Interviewer: The target is a CBS domain-containing protein from Nitrospirota: MVTVGQIMTRHIVQLDAGTSAIDAAKLMKAHKIGSVLVKRDDDIVGIVTEPDIVRKVVGTDRVPYFIPVEDIMSSPVVGIDEQRPITEAADLMEQHGTRHLAVFRRGRIVGILSVRDLLHPVSIDEF

The starting antibody Fv, numbered sequentially along each chain, is: VH: QVQLVQSGAEVKKPGASVKVSCKAFGYNTLYVYIHWVRQAPGQGLEWVGWIWIANGNTNYAQKFQGRVTMTRDTSISTAYMELSRLRSDDTAVYYCARTSSLRLAPVIWGQGTMVTVSS VL: DIQMTQSPSSVSASVGDRVTIACRASESISDDLNWYQQRPGKAPQLLIYAASNLHSGVPSRFSGSGSGTDFTLTINSLQPEDFATYYCQQDYDDPYTFGGGTKLEIK

Here is the predicted structure of the unmutated complex.
């Protein structure tokens, strides 16, 4: 049984909700990551991904430095415990129409799981 | 900004039960603990237990096991603590307190609910 | 259960003084220690988490240190609003126990 914790992205970066999409993209580049968490105060309120920036900012003729990440993020956050099976993660993504889950260990976020993580070589051979 | 508002003060007789509510206002995530902490008059803080809001799992301090029940109704952003078979030494202010997604420490506290148990 | 022992139980000090409050755990709790301030008639407020990290909005005159079993809260240059009771709490393991409190009285 492959668990969420075994395949999740552990390197997580957080941005304030008012951070511009352009600054989010710069952080993704600097940290070599495809997604970031969005926070308001001490709560995680959303997730922004490279596809979000491409589709919701670049593809729209809008000026990126005027668009805050809270306008393009996936929200509310859908979560899963790191010890749950990846099949449950896939079901949650389908049920909520999301391609990303926040991963929790004992009440705190420890990672992000993407649909791309589910397509890891071990899992993709079964579909 | 997240705030917790608790139900009003209660006066109970020994042997009765009390149910205190704790309603969250503002951004409401399911991926938090609600802790319950009590404080007898002139005394320190005593941890009663927690509830994980996403699935309703609970953990209680041993001295309350069998007498306390913590529940929640996510549709109205409300957590509850029920304490049964009340006795005079249960007289206290009962606080709810919420964690954030980032820390185990309770950050946001309700105003407290005074429960008085007297014959 | 992990027992938390605070000392002193009370202290009197003047505005401008430096005060140090100690908290000792009955077993190692790494840095999983929180400090709270409680003013009379009010709910506790988080000051410090993970032994040394200042919570947002807390004045810089508050600081925390320690790890393992021995922890301290230091208040530099006391202000009149610092009159309160201070509690430590461990969040290393259930039950998440509190210290007995330290009442700070301003002369």
């Amino acid at each position: 049984m492959v668990t969420v914790g075994q395949i999740m992205t552990r390197h997580i970066v957080q941005l304030d909700a008012g951070t511009s999409a352009i600054d989010a993209a710069k952080l993704m580049k600097a940290h070599k990551i495809g997604s970031v968490l969005v926070k308001r105060d001490d709560d995680i309120v959303g997730i922004v991904t490279e596809p979000d920036i491409v589709r919701k900012v670049v593809g729209t003729d809008r000026v990126p430095y005027f668009i805050p990440v809270e306008d393009i993020m996936s929200s509310p956050v859908v979560g899963i415990d790191e010890q749950r099976p990846i099949t449950e993660a896939a079901d949650l993504m389908e049920q909520h129409g999301t391609r990303h889950l926040a991963v929790f260990r004992r009440g705190r976020i420890v990672g992000i799981l993407s649909v791309r993580d589910l397509l890891h070589p071990v899992s993709i051979d079964e579909f | 900004q997240v705030q917790l508002v608790q139900s009003g003060a209660e006066v109970k007789k020994p042997g009765a039960s009390v149910k205190v509510s704790c309603k969250a206002f503002g951004y409401n995530t399911l991926y938090v603990y609600i802790h319950w902490v009590r404080q007898a008059p002139g005394q320190g803080l005593e941890w009663v237990g927690w509830i994980w809001i996403a699935n309703g799992n609970t953990n209680y301090a041993q001295k309350f096991q069998g007498r306390v029940t913590m529940t929640r109704d996510t549709s109205i952003s409300t957590a509850y603590m029920e304490l049964s078979r009340l006795r005079s030494d249960d007289t206290a202010v009962y606080y709810c307190a919420r964690t954030s997604s980032l820390r185990l420490a309770p950050v946001i506290w309700g105003q407290g609910t005074m429960v008085t148990v007297s014959s | 259960d992990i027992q938390m022992t605070q000392s002193p139980s009370s202290v009197s000090a003047s505005v401008g003084d430096r005060v140090t409050i100690a908290c000792r755990a009955s077993e190692s709790i790494s840095d999983d220690l929180n400090w709270y301030q409680q003013r009379p008639g009010k709910a506790p407020q988080l000051l410090i988490y993970a032994a040394s990290n200042l919570h947002s909005g807390v004045p810089s005159r508050f600081s925390g240190s320690g790890s393992g079993t021995d922890f301290t809260l230091t208040i530099n240059s006391l202000q009149p609003e610092d009159f309160a009771t201070y509690y430590c709490q461990q969040d290393y393991d259930d039950p998440y126990t509190f210290g007995g409190g330290t009442k700070l009285e301003i002369k």

Designer: All structures and outcomes here are model predictions, untested by experiment.

Interviewer: Does the first step, heavy L104N, gain or lose affinity?

Designer: It gains predicted affinity and becomes the incumbent. In CDR-H3, the leucine only grazes target R106, whereas the asparagine rests against target R108. Heavy S101 also picks up a hydrogen bond to the backbone of target I44. A small, neutral polar group may suit this charged surface better than a greasy one.

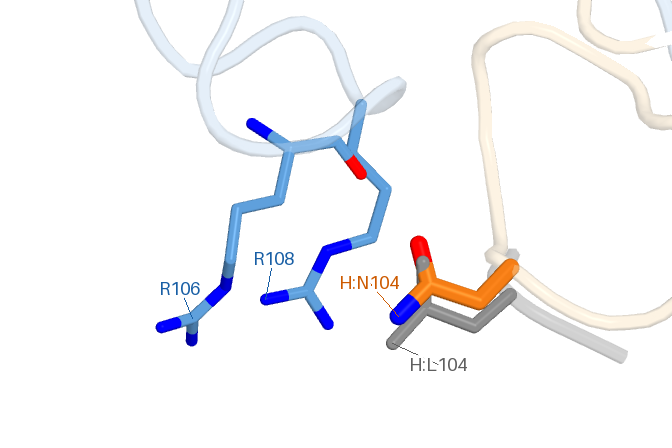
Heavy L104N beside target R106 and R108, with the old side chain gray, the new one orange and target residues blue. Here and below, any dashes link polar atoms that lie close in one sampled model; the text follows the consensus of the predictions, so the two can differ.

Interviewer: Does heavy Y27W/S101D reduce affinity?

Designer: Yes, the predicted drop is large. Heavy Y27 in CDR-H1 lies against target D43, V45 and P76, while heavy S101 in CDR-H3 hydrogen-bonds to the backbone of target I44 and I109. The variant cannot be placed reliably on the target. Either the larger ring or the new charge could be responsible.

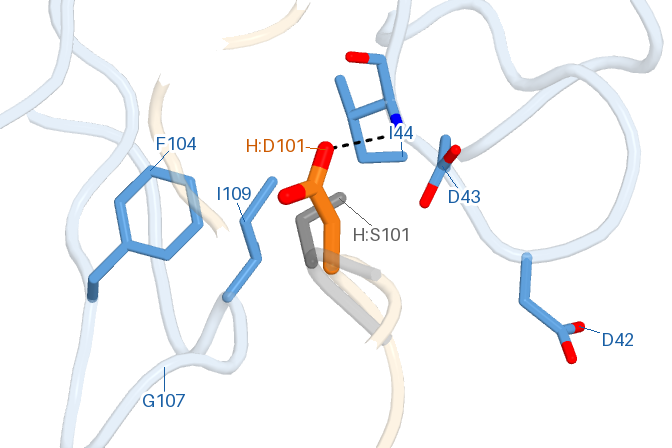
Heavy S101D among target D42, D43, I44 and I109.

Interviewer: Would the antibody bind better or worse after heavy N104E?

Designer: Far worse, by prediction, so asparagine stays. Its contact with target R108 gives way to an uncertain binding mode. Glutamate might seem a natural partner for that arginine, and the contacts don't explain the loss.

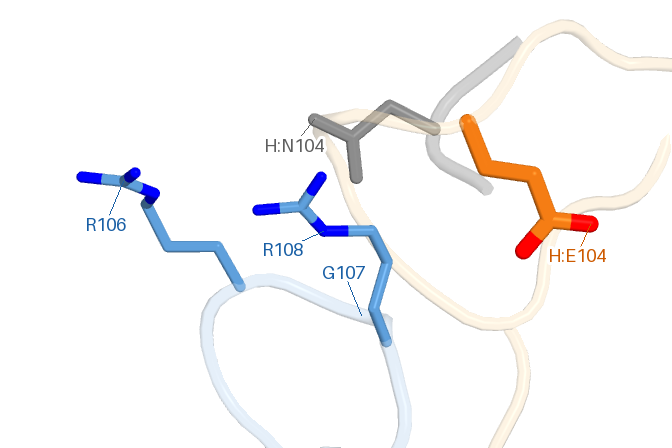
Heavy N104E laid onto the earlier design's pose, near target R106, G107 and R108.

Interviewer: Does heavy T29I with light H55Y gain or lose against the incumbent?

Designer: It gains modelled affinity, and both mutations carry forward. In CDR-H1, threonine has no lasting contact, but isoleucine leans on target D43. Nearby, heavy Y27 adds hydrogen bonds to target D43 and the backbone of target R40, although heavy N104 leaves target R108. Light 55, in CDR-L2, only skims target D42 before and after. CDR-H1 may be better seated, but neither mutation can be credited alone.

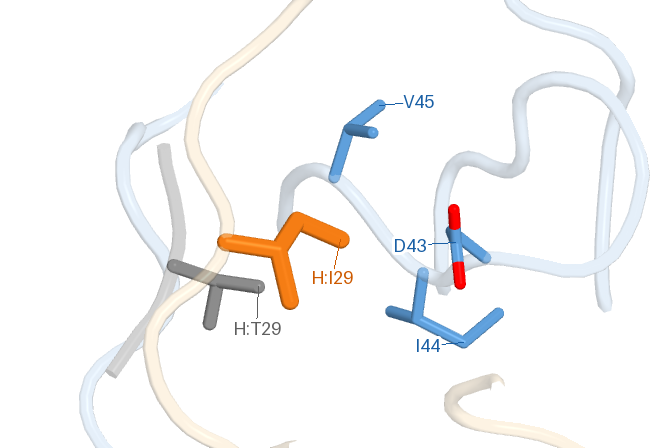
Heavy T29I beside target D43, I44 and V45.

Interviewer: Does heavy S100D with light P95F reduce affinity?

Designer: No, it raises the predicted affinity, making this the incumbent. In CDR-H3, the serine's hydrogen bonds to target D42 are lost, and the aspartate sits against that like charge, which is normally unfavorable. Light 95 in CDR-L3 makes no stable contact either way, but its neighbors engage target R106: light D93 through a backbone hydrogen bond, light D94 through a salt bridge. Replacing proline may let that loop adjust, though this step doesn't separate the mutations.

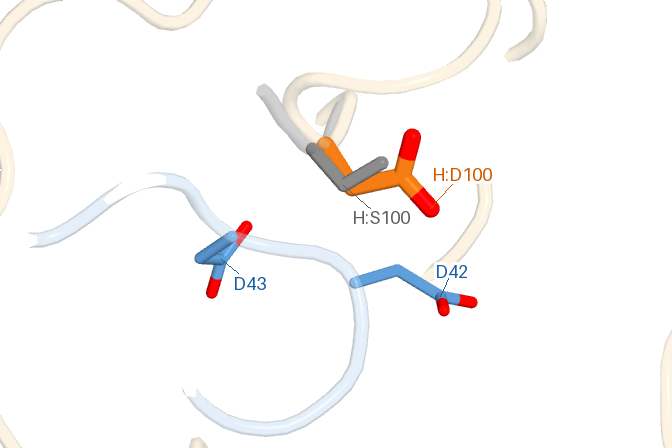
Heavy S100D beside target D42 and D43.

Interviewer: Would binding be better or worse with heavy I29R/R98N?

Designer: Much worse in the model, so both are dropped. In the incumbent, heavy I29 touches target D43 and heavy R98 in CDR-H3 forms a salt bridge with it. The variant has no dependable pose. An arginine at heavy 29 apparently cannot stand in for the one removed, though either mutation could do the damage.

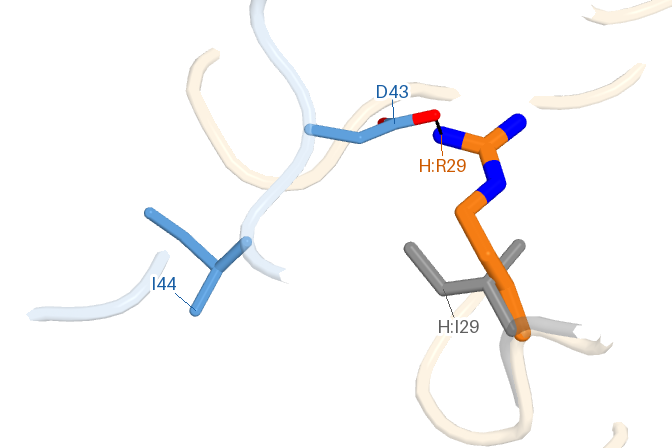
Heavy I29R beside target D43 and I44.

Interviewer: Does heavy R103Q gain or lose affinity?

Designer: It loses a great deal of computed affinity. This CDR-H3 arginine forms a salt bridge with target D42, while glutamine merely brushes target R108. The positive charge probably matters beside that acidic loop.

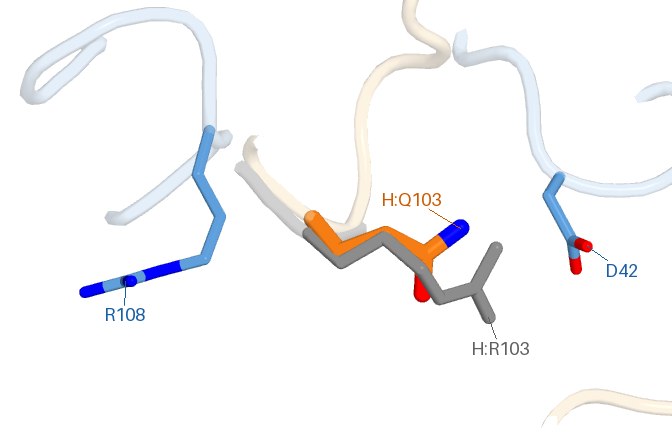
Heavy R103Q with target D42 and R108.

Interviewer: Does light D94R weaken binding?

Designer: Yes, it is predicted to, and aspartate remains. The salt bridge to target R106 becomes a glancing contact between two arginines, presumably trading attraction for repulsion.

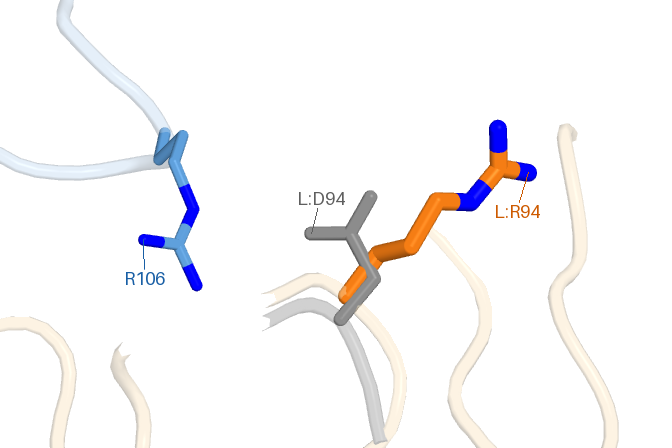
Light D94R beside target R106.

Interviewer: Would heavy D100N bind better or worse?

Designer: Worse, the prediction suggests. Asparagine still rests on target D42 and removes the like-charge pairing, but heavy R103 loses its salt bridge to that same residue. The aspartate, which stays, may help hold the arginine in position, so an awkward-looking charge has to be judged with its neighbors.

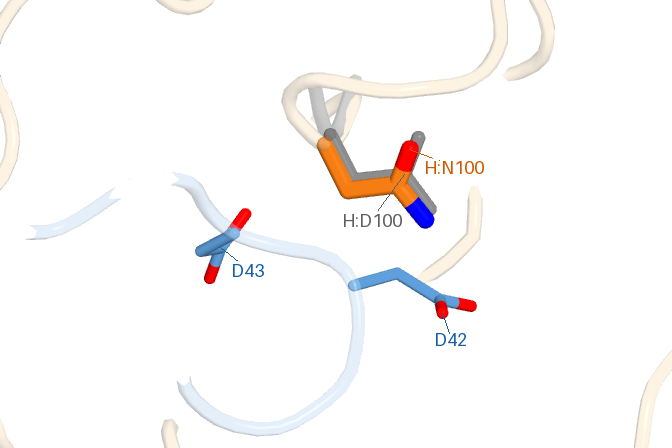
Heavy D100N beside target D42 and D43.

Interviewer: Is heavy R98E a gain or a loss?

Designer: A large loss of expected affinity. The arginine pairs with target D43, and with glutamate no convincing complex emerges. Replacing that salt bridge with an acid facing an acid is the likely cause.

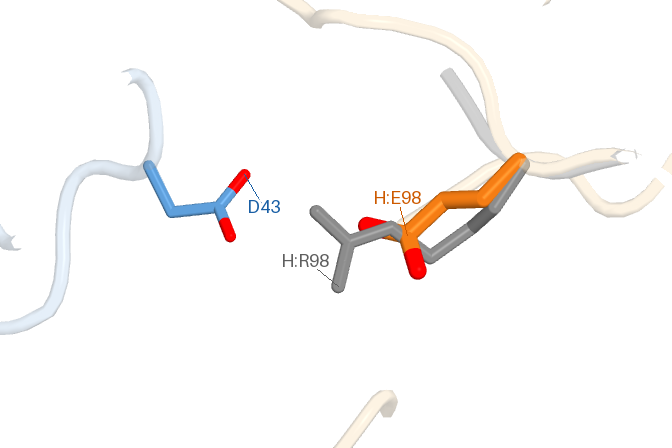
Heavy R98E laid onto the earlier design's pose, beside target D43.

Interviewer: Does heavy S101T with light D93T reduce affinity?

Designer: Yes, sharply in the model, and the incumbent stands. Like serine, threonine at heavy 101 hydrogen-bonds to the backbone of target D42, I44 and I109, and it also touches target F104. Light 93 keeps its backbone hydrogen bond to target R106. Heavy Y31 slips off target V77, but the contacts hardly account for so large a drop.

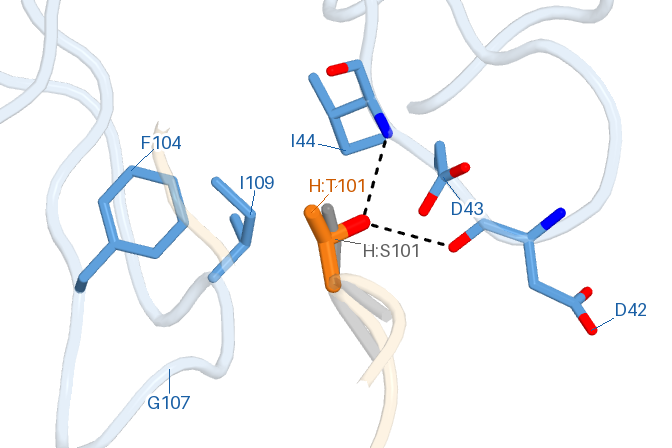
Heavy S101T among target D42, I44, F104 and I109.

Interviewer: Would the antibody bind better or worse after heavy S101N?

Designer: Better, by prediction, and it becomes the incumbent. Asparagine preserves the hydrogen bonds to the backbone of target D42, I44 and I109, adds one to that of target G107, and meets target F104. Heavy N104 also returns to target R108. The longer amide seems able to link backbone groups on both sides of the site.

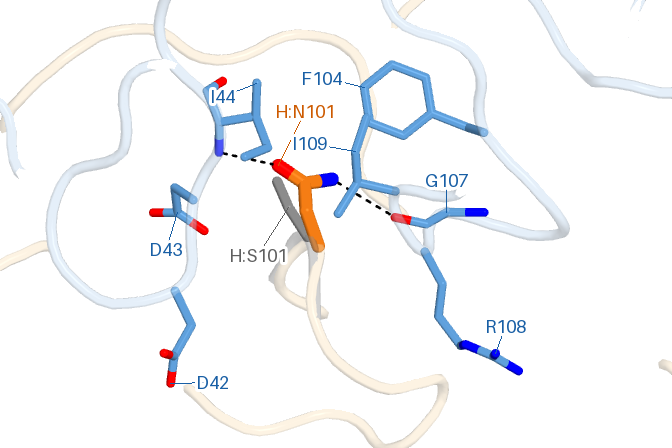
Heavy S101N among target D42, I44, F104, G107 and I109.

Interviewer: Does heavy N101T gain or lose from there?

Designer: It loses heavily in modelled affinity, so asparagine is kept. Threonine retains most contacts but lacks the hydrogen bond to target G107, and heavy Y31 again leaves target V77. New contacts from heavy Y27 and Y33 don't compensate. Here threonine is the only mutation, and its branching close to the backbone may fit poorly where unbranched serine and asparagine are accommodated.

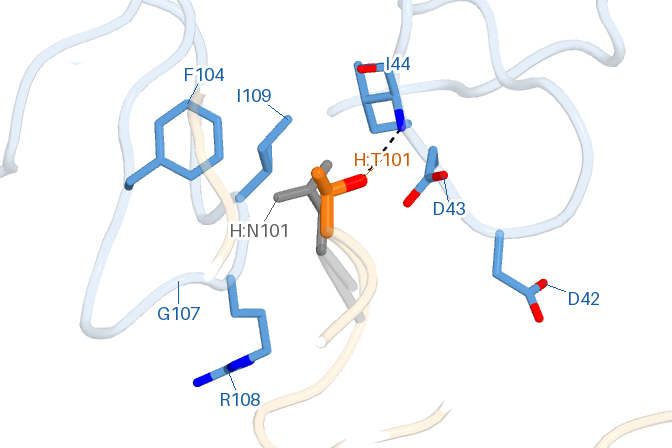
Heavy N101T among target D42, I44, F104, G107 and I109.

Interviewer: Does heavy R103F reduce affinity?

Designer: Yes, predicted affinity falls steeply, and the antibody's placement becomes uncertain. Phenylalanine, like glutamine, cannot form the salt bridge with target D42, which suggests that neither bulk nor polarity replaces the charge.

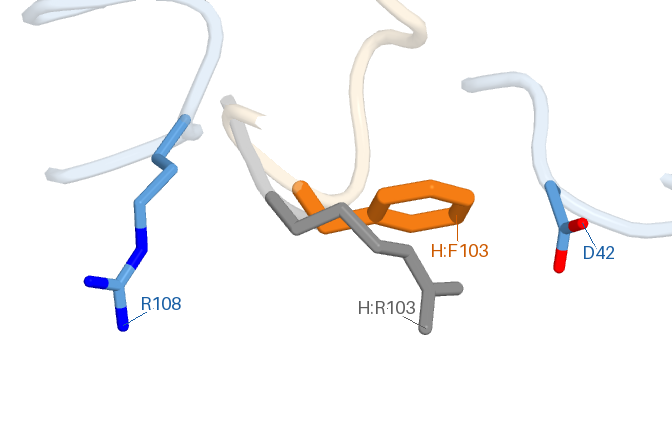
Heavy R103F with target D42 and R108.

Interviewer: Would binding be better or worse with heavy Y33W?

Designer: It is computed to be far worse. Both rings, in CDR-H1, lie against target R106, and tryptophan even adds a hydrogen bond to its backbone. However, light Y96 loses its own hydrogen bond to that arginine. The bigger ring may disturb how the two chains share it.

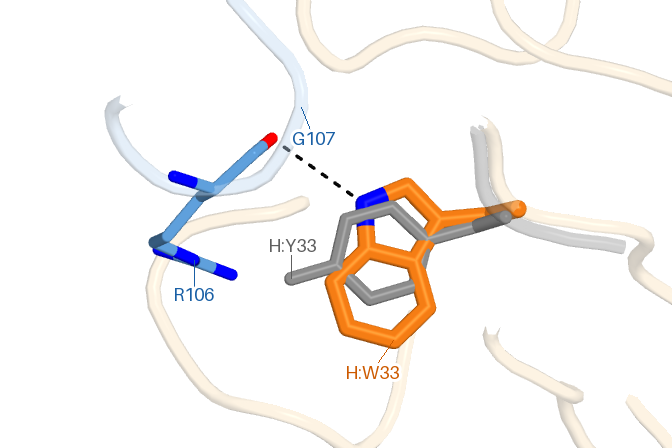
Heavy Y33W beside target R106 and G107.

Interviewer: Does light Y96E gain or lose affinity?

Designer: It loses predicted affinity. This CDR-L3 tyrosine hydrogen-bonds to target R106, whereas glutamate makes no persistent contact, and heavy N104 also comes away from target R108. Despite its complementary charge, glutamate may be too short to take the tyrosine's place.

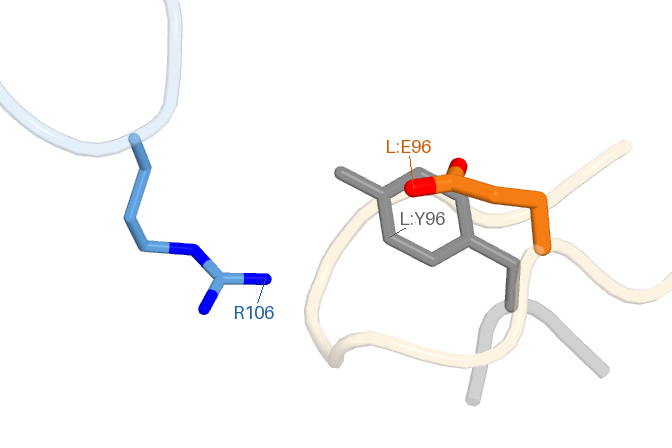
Light Y96E beside target R106.

Interviewer: Which design comes out best overall?

Designer: The one with heavy T29I/S100D/S101N/L104N and light H55Y/P95F. It is predicted to bind far better than the start, with a confidently modelled interface. Its sequence is: VH: QVQLVQSGAEVKKPGASVKVSCKAFGYNILYVYIHWVRQAPGQGLEWVGWIWIANGNTNYAQKFQGRVTMTRDTSISTAYMELSRLRSDDTAVYYCARTDNLRNAPVIWGQGTMVTVSS VL: DIQMTQSPSSVSASVGDRVTIACRASESISDDLNWYQQRPGKAPQLLIYAASNLYSGVPSRFSGSGSGTDFTLTINSLQPEDFATYYCQQDYDDFYTFGGGTKLEIK

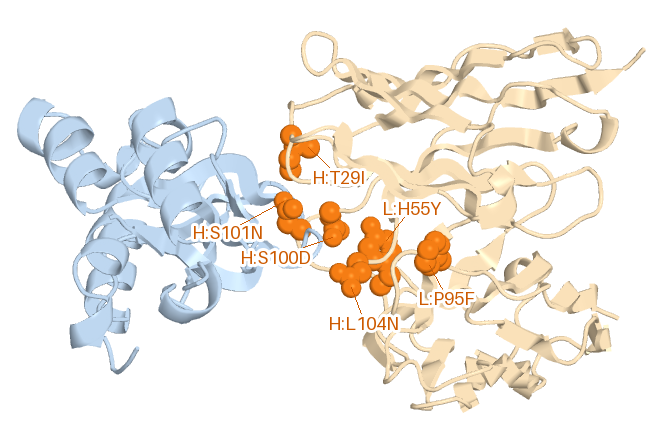
The whole final complex, with the target pale blue, the binder pale orange and side chains that differ from the start as orange spheres.

Interviewer: What does this target want from a binder?

Designer: The predictions favor matching two oppositely charged loops. On the acidic one, target D42 and D43 call for arginines at heavy 103 and 98, with aspartate preferred over asparagine at heavy 100. On the basic one, target R106 is held by aspartate at light 94, tyrosines at light 96 and heavy 33, and the backbone of light 91 to 93.

Between those loops, asparagine is favored at heavy 101, where it bonds to the target's backbone, and at heavy 104, beside target R108. Aromatic residues complete the modelled interface: heavy Y27 on target R40, D43 and V45, heavy Y31 on target V77 to G79 and F104, and heavy W52 on target G107. Heavy I29 adds packing on target D43, though like light Y55 and F95 it is supported only as part of a pair.

The predictions argue against removing or reversing the salt-bridging charges, and against glutamate at heavy 104 or light 96, threonine at heavy 101 and tryptophan at heavy 33.